# Reading a minibinder interface through side-chain replacements

The target is an AAA domain-containing protein from Actinomycetes.

Target sequence: MIAVVAPKGGLGKTTVATNLAVGLAKLAPLSVVLVDADTQFGDVATALSLAPAHTLPDLVAGVAPEDTLVMKTLLTAHQSGIYTVCGADLPAEGDRVTGDQLSHLLRQLSSIFRFVIVDTAPGLGDHALAALELATDAVFLCDMSVPSARGLRKELAVLASIGMLPPVRHVVLNLADRKSGLSVRDIEATIGVPVDVAIPRSTLVALSTNRGIPILQTKGRNPASTALTALVHRFEPSAFLKRGHLHRRVVVA

Starting minibinder sequence: MDLEEVVKNIHVGQMQAISELLQLVLKSDSEKKEEMKKVIKEMFDKVEENYVKMMKLVDEYEKENQ

Computed backbone of the complex, before any changes:
């Protein structure tokens, strides 16, 4: 399970989460679910141009917690080849979802999906901590700003202090450019850990996000889509049998 | 629209229809509710199986017709 985490809003977290899901679905068709765990103000439905019949409150209530078939049929399928759990239409409905309910849903999803990606609300609220507790991997975001890099440093320090850092960590510098007056090395020094993937600022990614079509759903190439693809490839299994072709596994599924 | 998009759109529509069917079965007072759920599970599994098969064939077709 992969938690996508940011210290604050406006860092492109949902854009990264949706593109990661779409990219992984090319590797593992129908084996990817994207969960919008920003229960009040989640943007997954908008980012994917979805009008879901069922949302997160529906999946944690009624029979769905007791019946995996019912739970799976309440997921929203997307034309990119992923399944989704979108956030509630109304913030008040999302507020009723507890961390324990979310934790139970994530365990159900992990039992049937190869990749469970959780797009969390900014900060370390109950839902973010529920996801991080179960996560094997976390994607941590910042941008080319000192406040976001310091925020990420604090977030990592807090999670380390409470024993909730996932075993595999991916530090992503989003919206990278040279106009900030900072280098990637300056950001790394501020965070206190290396940046694993730098995703350049892209007008093409901004346009695709506004259209509700993740850039990795399109067939074009640009520096940002290349960086997002590099992030996706970090989740490919170790291949001691690489001669069996990692790409074959991705296509065959 | 290409073959890949059509196959994906069909999959989305089938999943929506199966979800609607299950919701009707769950609301029913039928003694056969559990039998109907079994059939719905088979329908769901078949839809996913067909998607994977069809996407594999579409990929092979596109490689041959680059």
């Amino acid at each position: 399970m992969i938690a996508v985490v940011a210290p604050k809003g406006g860092l492109g977290k949902t854009t990264v989460a949706t593109n990661l899901a779409v990219g992984l679905a090319k590797l593992a068709p129908l084996s990817v679910v994207l969960v919008d765990a920003d229960t009040q103000f989640g943007d997954v439905a908008t980012a994917l141009s979805l009008a879901p019949a069922h949302t997160l409150p529906d999946l944690v209530a009624g029979v769905a917690p007791e019946d995996t078939l019912v739970m799976k049929t309440l997921l929203t399928a997307h034309q990119s080849g992923i399944y989704t759990v979108c956030g509630a239409d109304l913030p008040a409905e999302g507020d009723r979802v507890t961390g324990d309910q979310l934790s139970h849903l994530l365990r159900q999803l992990s039992s049937i999906f190869r990749f469970v990606i959780v797009d969390t609300a900014p900060g370390l609220g109950d839902h973010a901590l529920a996801a991080l507790e179960l996560a094997t991997d976390a994607v941590f975001l910042c941008d080319m700003s000192v406040p976001s890099a310091r925020g990420l440093r604090k977030e990592l320090a807090v999670l380390a202090s409470i024993g909730m850092l996932p075993p595999v960590r991916h530090v992503v510098l989003n919206l990278a450019d040279r106009k900030s007056g900072l280098s990637v090395r300056d950001i790394e020094a501020t965070i206190g850990v290396p940046v694993d993937v730098a995703i350049p600022r892209s007008t093409l990614v901004a346009l695709s996000t506004n259209r509700g079509i993740p850039i990795l759903q399109t067939k074009g190439r640009n520096p940002a889509s290349t960086a997002l693809t590099a992030l996706v490839h970090r989740f490919e299994p170790s291949a001691f049998l690489k001669r069996g072709h990692l790409h074959r596994r991705v296509v065959v599924a | 629209m290409d073959l890949e998009e059509v196959v994906k759109n069909i999959h989305v529509g089938q999943m929506q229809a199966i979800s609607e069917l299950l919701q009707l079965v769950l609301k029913s007072d039928s003694e056969k509710k559990e039998e109907m759920k079994k059939v719905i599970k088979e329908m769901f599994d078949k839809v996913e199986e067909n998607y994977v098969k069809m996407m594999k064939l579409v990929d092979e077709y596109e490689k041959e017709n680059q």

Every structure and binding outcome discussed here comes from computational prediction, and none from measurement.

## 1. Candidate I18->P + L22->Y

Both replacements lie in the binder's first helix. I18 has no regular contact with the target, while L22 rests against V70 and T73 of a target helix. Owing to this pair, the predicted complex weakens greatly relative to the starting design, which remains the incumbent, the best design so far.

Y22 keeps both contacts, reaches the target's L69 and hydrogen-bonds to its D67, while P18 stays out of contact. Proline cannot donate a backbone hydrogen bond, so a destabilized helix is a plausible cause, although the two effects cannot be separated.

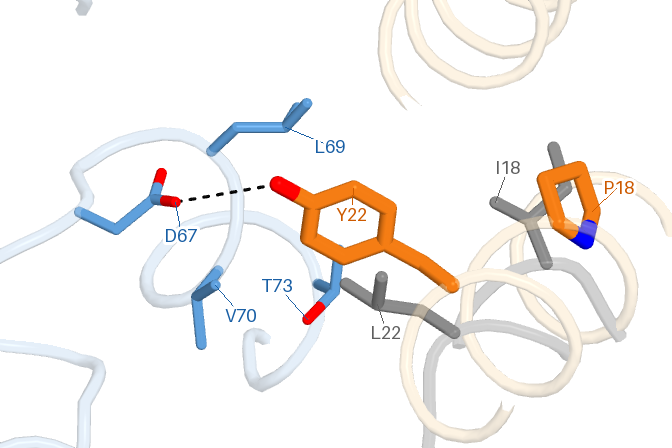
The site of I18->P + L22->Y, with old side chains in gray, new ones in orange and target residues D67, L69, V70 and T73 in blue. Dashes in these pictures mark polar contacts in a single prediction; some don't hold up in repeat predictions, and the text doesn't count them.

## 2. Candidate L22->N + K63->M

This candidate changes the leucine lying on the target's V70 and T73, along with K63, a second-helix residue with no lasting target contact. Set against the incumbent, it is predicted to underperform.

N22 touches and hydrogen-bonds to T73 but gives up V70, and the binder's S19 stops packing against T73. M63 makes no steady contact. A small polar amide is probably poor cover for a nonpolar patch, though K63->M may share the responsibility.

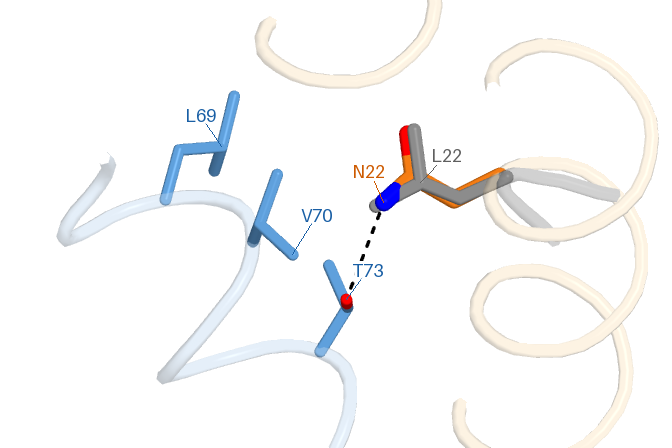
L22->N beside target residues L69, V70 and T73.

## 3. Candidate L22->R

Here the leucine over the target's V70 and T73 is replaced on its own. In the model, L22->R renders the binder far less sticky toward the target.

No reliable bound arrangement emerges, so there are no new contacts to read. The likely difficulty is that arginine brings a charge, which is costly to strip of water, to a largely hydrophobic site.

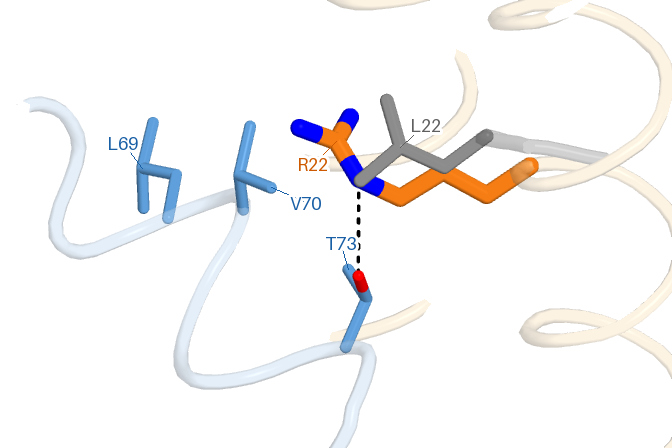
L22->R with target residues L69, V70 and T73.

## 4. Candidate M15->L

M15, in the binder's first helix, lies against the target's strand residues A77 and Y83. It seems from the prediction that M15->L, placed in the incumbent, is unfavorable to binding.

L15 keeps Y83 but loses A77. The binder's H11 also loses its hydrogen bond to Y83, while its F44 gains contact with that ring. Leucine is shorter and branched, and it may be unable to span both residues as flexible methionine does.

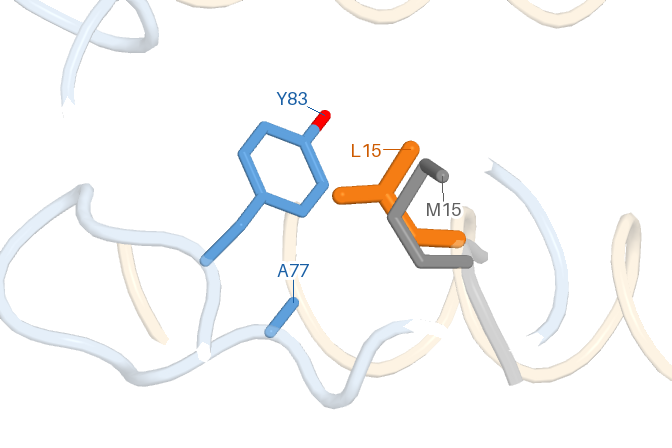
M15->L near target residues A77 and Y83.

## 5. Candidate V12->S + D59->L

The binder's V12, in the first helix, nestles against the target's A77, H78 and Q79. D59, in the second, has no consistent partner on the target. With both replaced, the modelled complex weakens sharply.

The binder can no longer be placed with confidence. Losing valine's nonpolar bulk is a reasonable explanation, but an exposed leucine at 59 could also do harm, and neither replacement is tested alone.

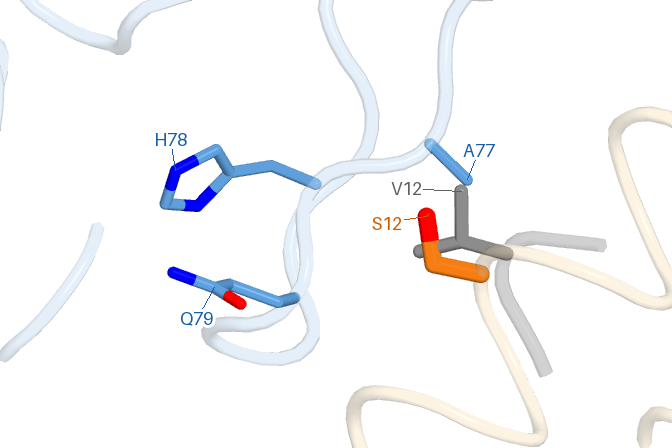
V12->S with target residues A77, H78 and Q79.

## 6. Candidate V12->I

This replacement adds a single carbon to the valine that meets the target's A77, H78 and Q79. The candidate is predicted to fall far short of the incumbent.

I12 retains H78 and Q79 but loses A77, and the binder's K37 picks up the target's L69. So modest a shift does not explain so large a drop. Together with the serine candidate, it suggests that the site is particular about size and shape.

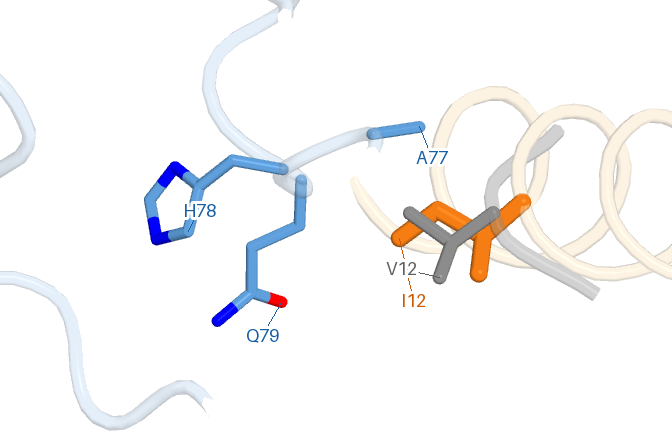
V12->I against target residues A77, H78 and Q79.

## 7. Candidate E48->Q

E48, in the binder's second helix, packs against the target's L30, forms a salt bridge with K72 and hydrogen-bonds to Y83. E48->Q is expected to leave the binder much less sticky.

The prediction settles on no dependable binding position. Glutamine has nearly the shape of glutamate but no charge, so the carboxylate itself appears to matter, perhaps as a strong acceptor for Y83 and a counter-charge near K72.

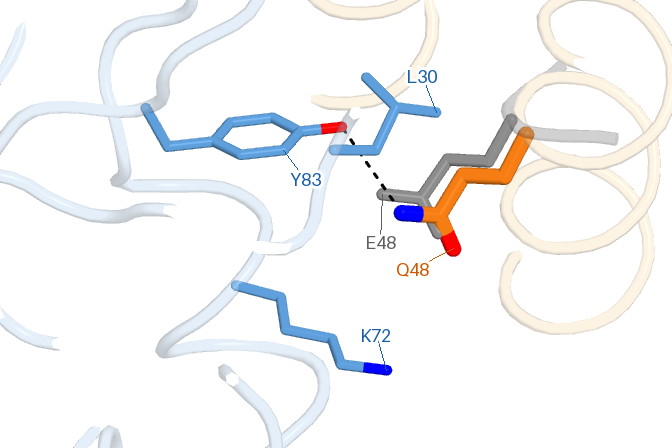
E48->Q among target residues L30, K72 and Y83.

## 8. Candidate K41->H

K41, also in the binder's second helix, leans on the target's L69. In the incumbent, K41->H appears unfavorable to predicted binding.

H41 still touches L69, so the contacts do not account for the loss. Lysine's flexible chain, its charge or its greater tendency to form a helix could each be involved.

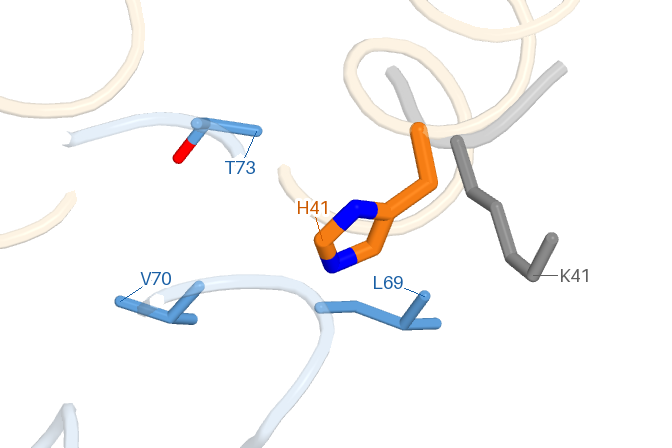
K41->H next to target residues L69, V70 and T73.

## 9. Candidate K37->Q

The binder's second-helix residue K37 forms a salt bridge with D67 in a target loop. Owing to K37->Q, the computed complex weakens.

Q37 loses the bridge and only grazes the target's L69. A neutral amide presumably cannot replace the attraction between opposite charges, although the cost is smaller than that of neutralizing the binder's E48.

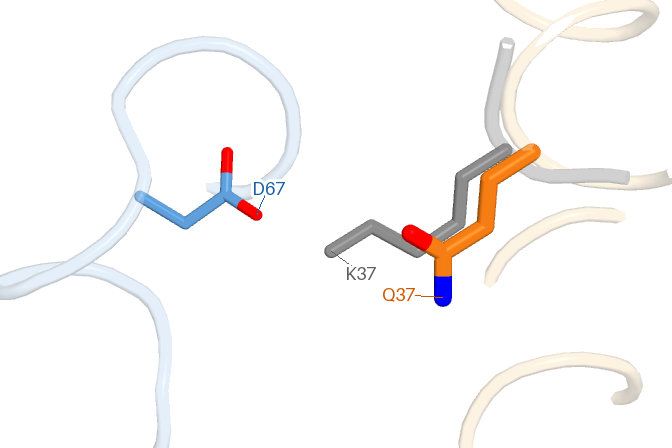
K37->Q and target residue D67.

## 10. Candidate E48->A

Alanine cuts back to a methyl group the glutamate that engages the target's L30, K72 and Y83. In predicted binding, this candidate trails the incumbent by a wide margin.

As with glutamine, no trustworthy complex is obtained. Alanine is an excellent helix former, so the probable cause is the loss of glutamate's interactions, with both its reach and its charge now gone.

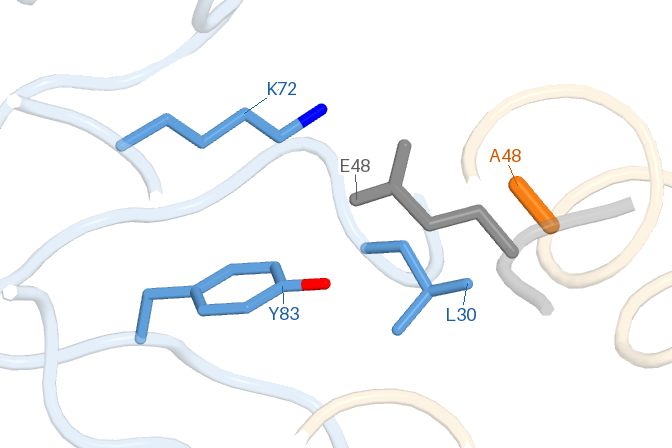
E48->A with target residues L30, K72 and Y83.

## 11. Candidate H11->Y

H11, in the binder's first helix, touches the target's L30 and hydrogen-bonds to its Y83. As modelled, H11->Y makes the binder about as sticky as before, and the incumbent stays.

Y11 keeps a hydrogen bond to Y83 and packs against L30, A77 and Y83. Elsewhere in the binder, F44 gains Y83 and V12 loses A77. The broader packing may be offset by that loss or by the cost of accommodating a hydroxyl.

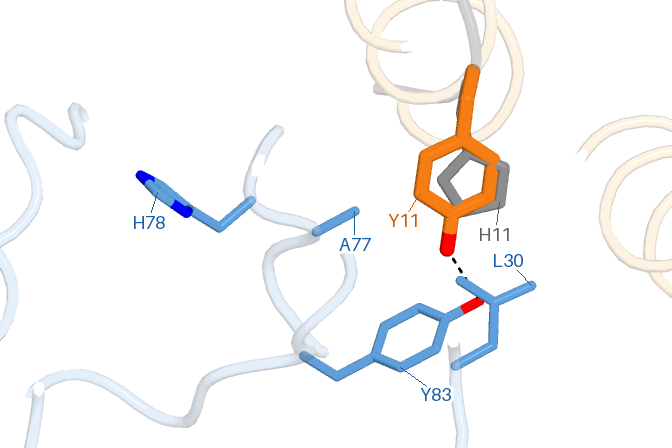
H11->Y alongside target residues L30, A77, H78 and Y83.

## 12. Candidate H11->F

The same histidine, with its contact to the target's L30 and hydrogen bond to Y83, now becomes phenylalanine. It seems that H11->F is favorable to predicted binding, and this candidate becomes the incumbent.

F11 packs against L30, A77 and Y83 with no hydrogen bond. The binder's F44 gains Y83, while its V12 loses A77 and its M15 loses Y83. Since tyrosine covers the same residues without a gain, the site probably prefers a wholly nonpolar ring, and the hydrogen bond appears dispensable.

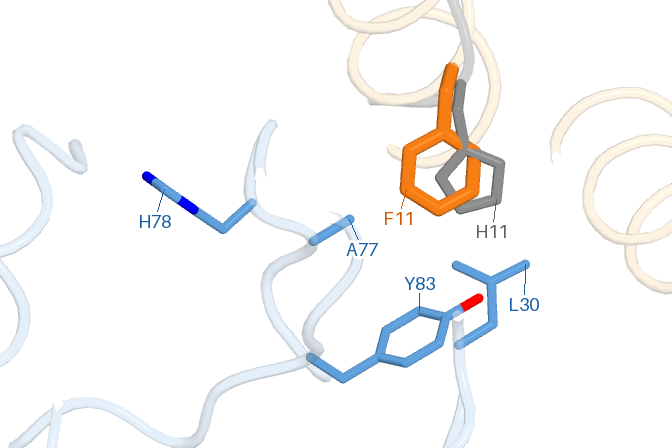
H11->F alongside target residues L30, A77, H78 and Y83.

## 13. Candidate E62->K

In the incumbent, which now carries F11, the binder's E62 sits near the end of the second helix and forms a salt bridge with the target's loop residue K219. Owing to E62->K, the predicted complex strengthens, and K62 is carried forward.

The new lysine lies close to K219, trading an attraction for a pair of like charges, so the contacts do not explain the gain. An exposed salt bridge may be worth little, and the benefit could lie in the binder's overall charge or helix stability.

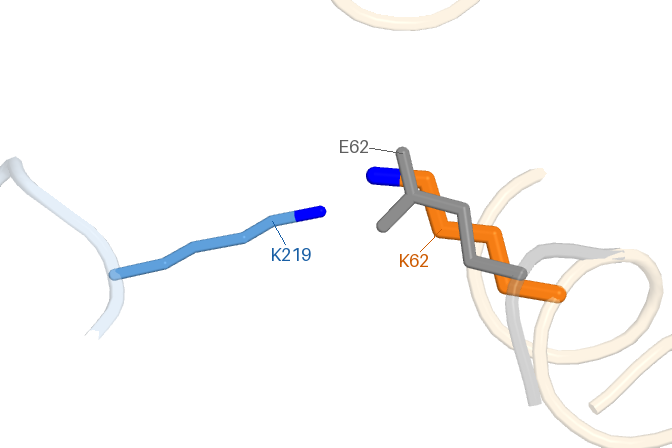
E62->K near target residue K219.

## 14. Candidate L22->M + F44->Y

In the current incumbent, the binder's L22 covers the target's L69, V70 and T73, while F44, in the second helix, touches K72, T73 and Y83. The candidate with both replacements is predicted to outperform the incumbent and takes its place.

M22 keeps all three contacts, and Y44 keeps K72 and Y83 but leaves T73. The binder's M15 regains Y83, its S19 stops packing against T73, and its E48 loses the salt bridge to K72 while still hydrogen-bonding to Y83. That bridge therefore cannot be the whole of glutamate's value. Methionine may mold well to the nonpolar patch, and tyrosine may suit the polar surroundings of K72, but neither can be credited separately.

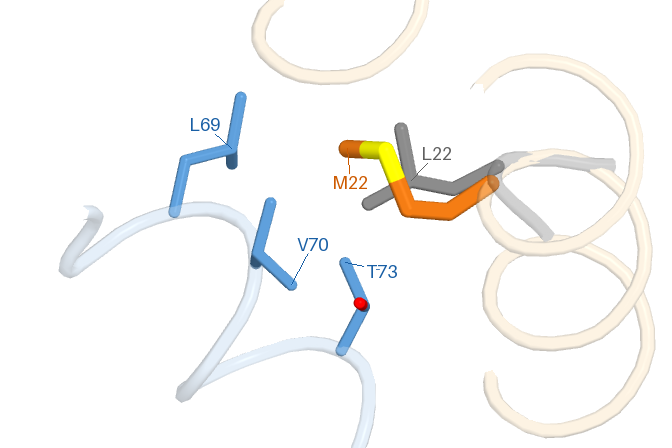
L22->M over target residues L69, V70 and T73.

## 15. Candidate S19->D + L26->F

Both positions belong to the binder's first helix. S19 hydrogen-bonds to the backbone of the target's T73, and L26 rests on V63 and V70. In the model, this pair renders the binder far less sticky, so neither replacement is kept.

D19 touches T73 without the hydrogen bond, and F26 meets the same two valines. The binder's E48 recovers its bridge to K72 and its Y51 reaches the target's G81, but F11 loses Y83, V12 loses H78 and M22 loses V70. Aspartate cannot normally donate a hydrogen bond as serine does, and the bulkier ring may push the helix out of position. Either could underlie the loss.

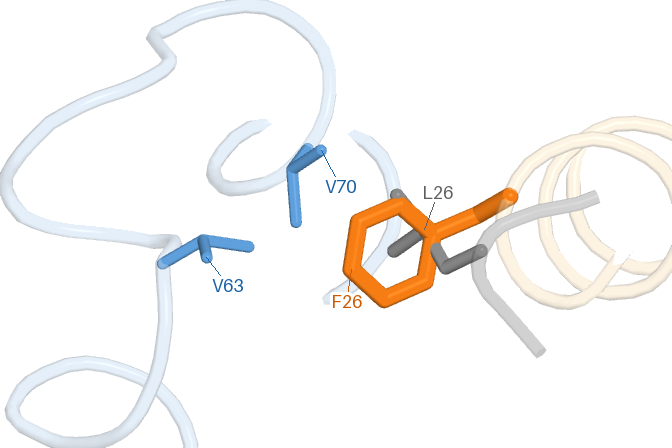
L26->F against target residues V63 and V70.

## The resulting design

The best design overall is candidate 14, carrying H11->F + L22->M + F44->Y + E62->K. It is predicted to bind far better than the starting design, with a confidently modelled interface.

Final minibinder sequence: MDLEEVVKNIFVGQMQAISELMQLVLKSDSEKKEEMKKVIKEMYDKVEENYVKMMKLVDEYKKENQ

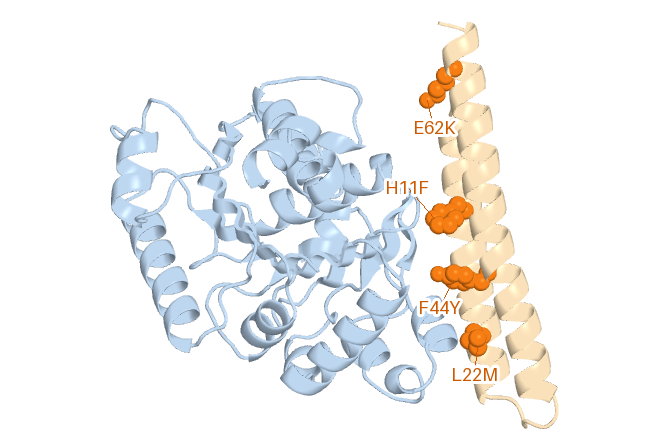
The whole final complex, with the target in pale blue, the binder in pale orange and side chains that differ from the start as orange spheres.

## What the predictions favor against this target

On the binder's first helix, the predictions favor well-fitted nonpolar side chains. Around the target's L30, A77 and Y83, this means phenylalanine at 11 and methionine at 15, with valine at 12 against H78 and Q79. Over the target's V63, L69, V70 and T73, it means methionine or leucine at 22 and leucine at 26, beside a serine at 19 that bonds to the T73 backbone. Support for 19 and 26 comes only from their joint replacement.

On the second helix, they favor glutamate at 48 by the target's Y83 and K72, lysine at 37 facing D67, and lysine at 41 on L69. Every confidently placed design keeps an aromatic ring at 44, and the best has tyrosine there. Lysine is preferred to glutamate at 62, for reasons that remain unclear.

The predictions argue against removing the charge at 48 or 37, placing arginine at 22, and making even the conservative swaps of isoleucine at 12 or leucine at 15. With less certainty, they also disfavor a small polar residue at 12 or 22 and proline within the first helix. An added hydrogen bond or salt bridge is no assurance of better predicted binding, and snug nonpolar packing looks the safer priority.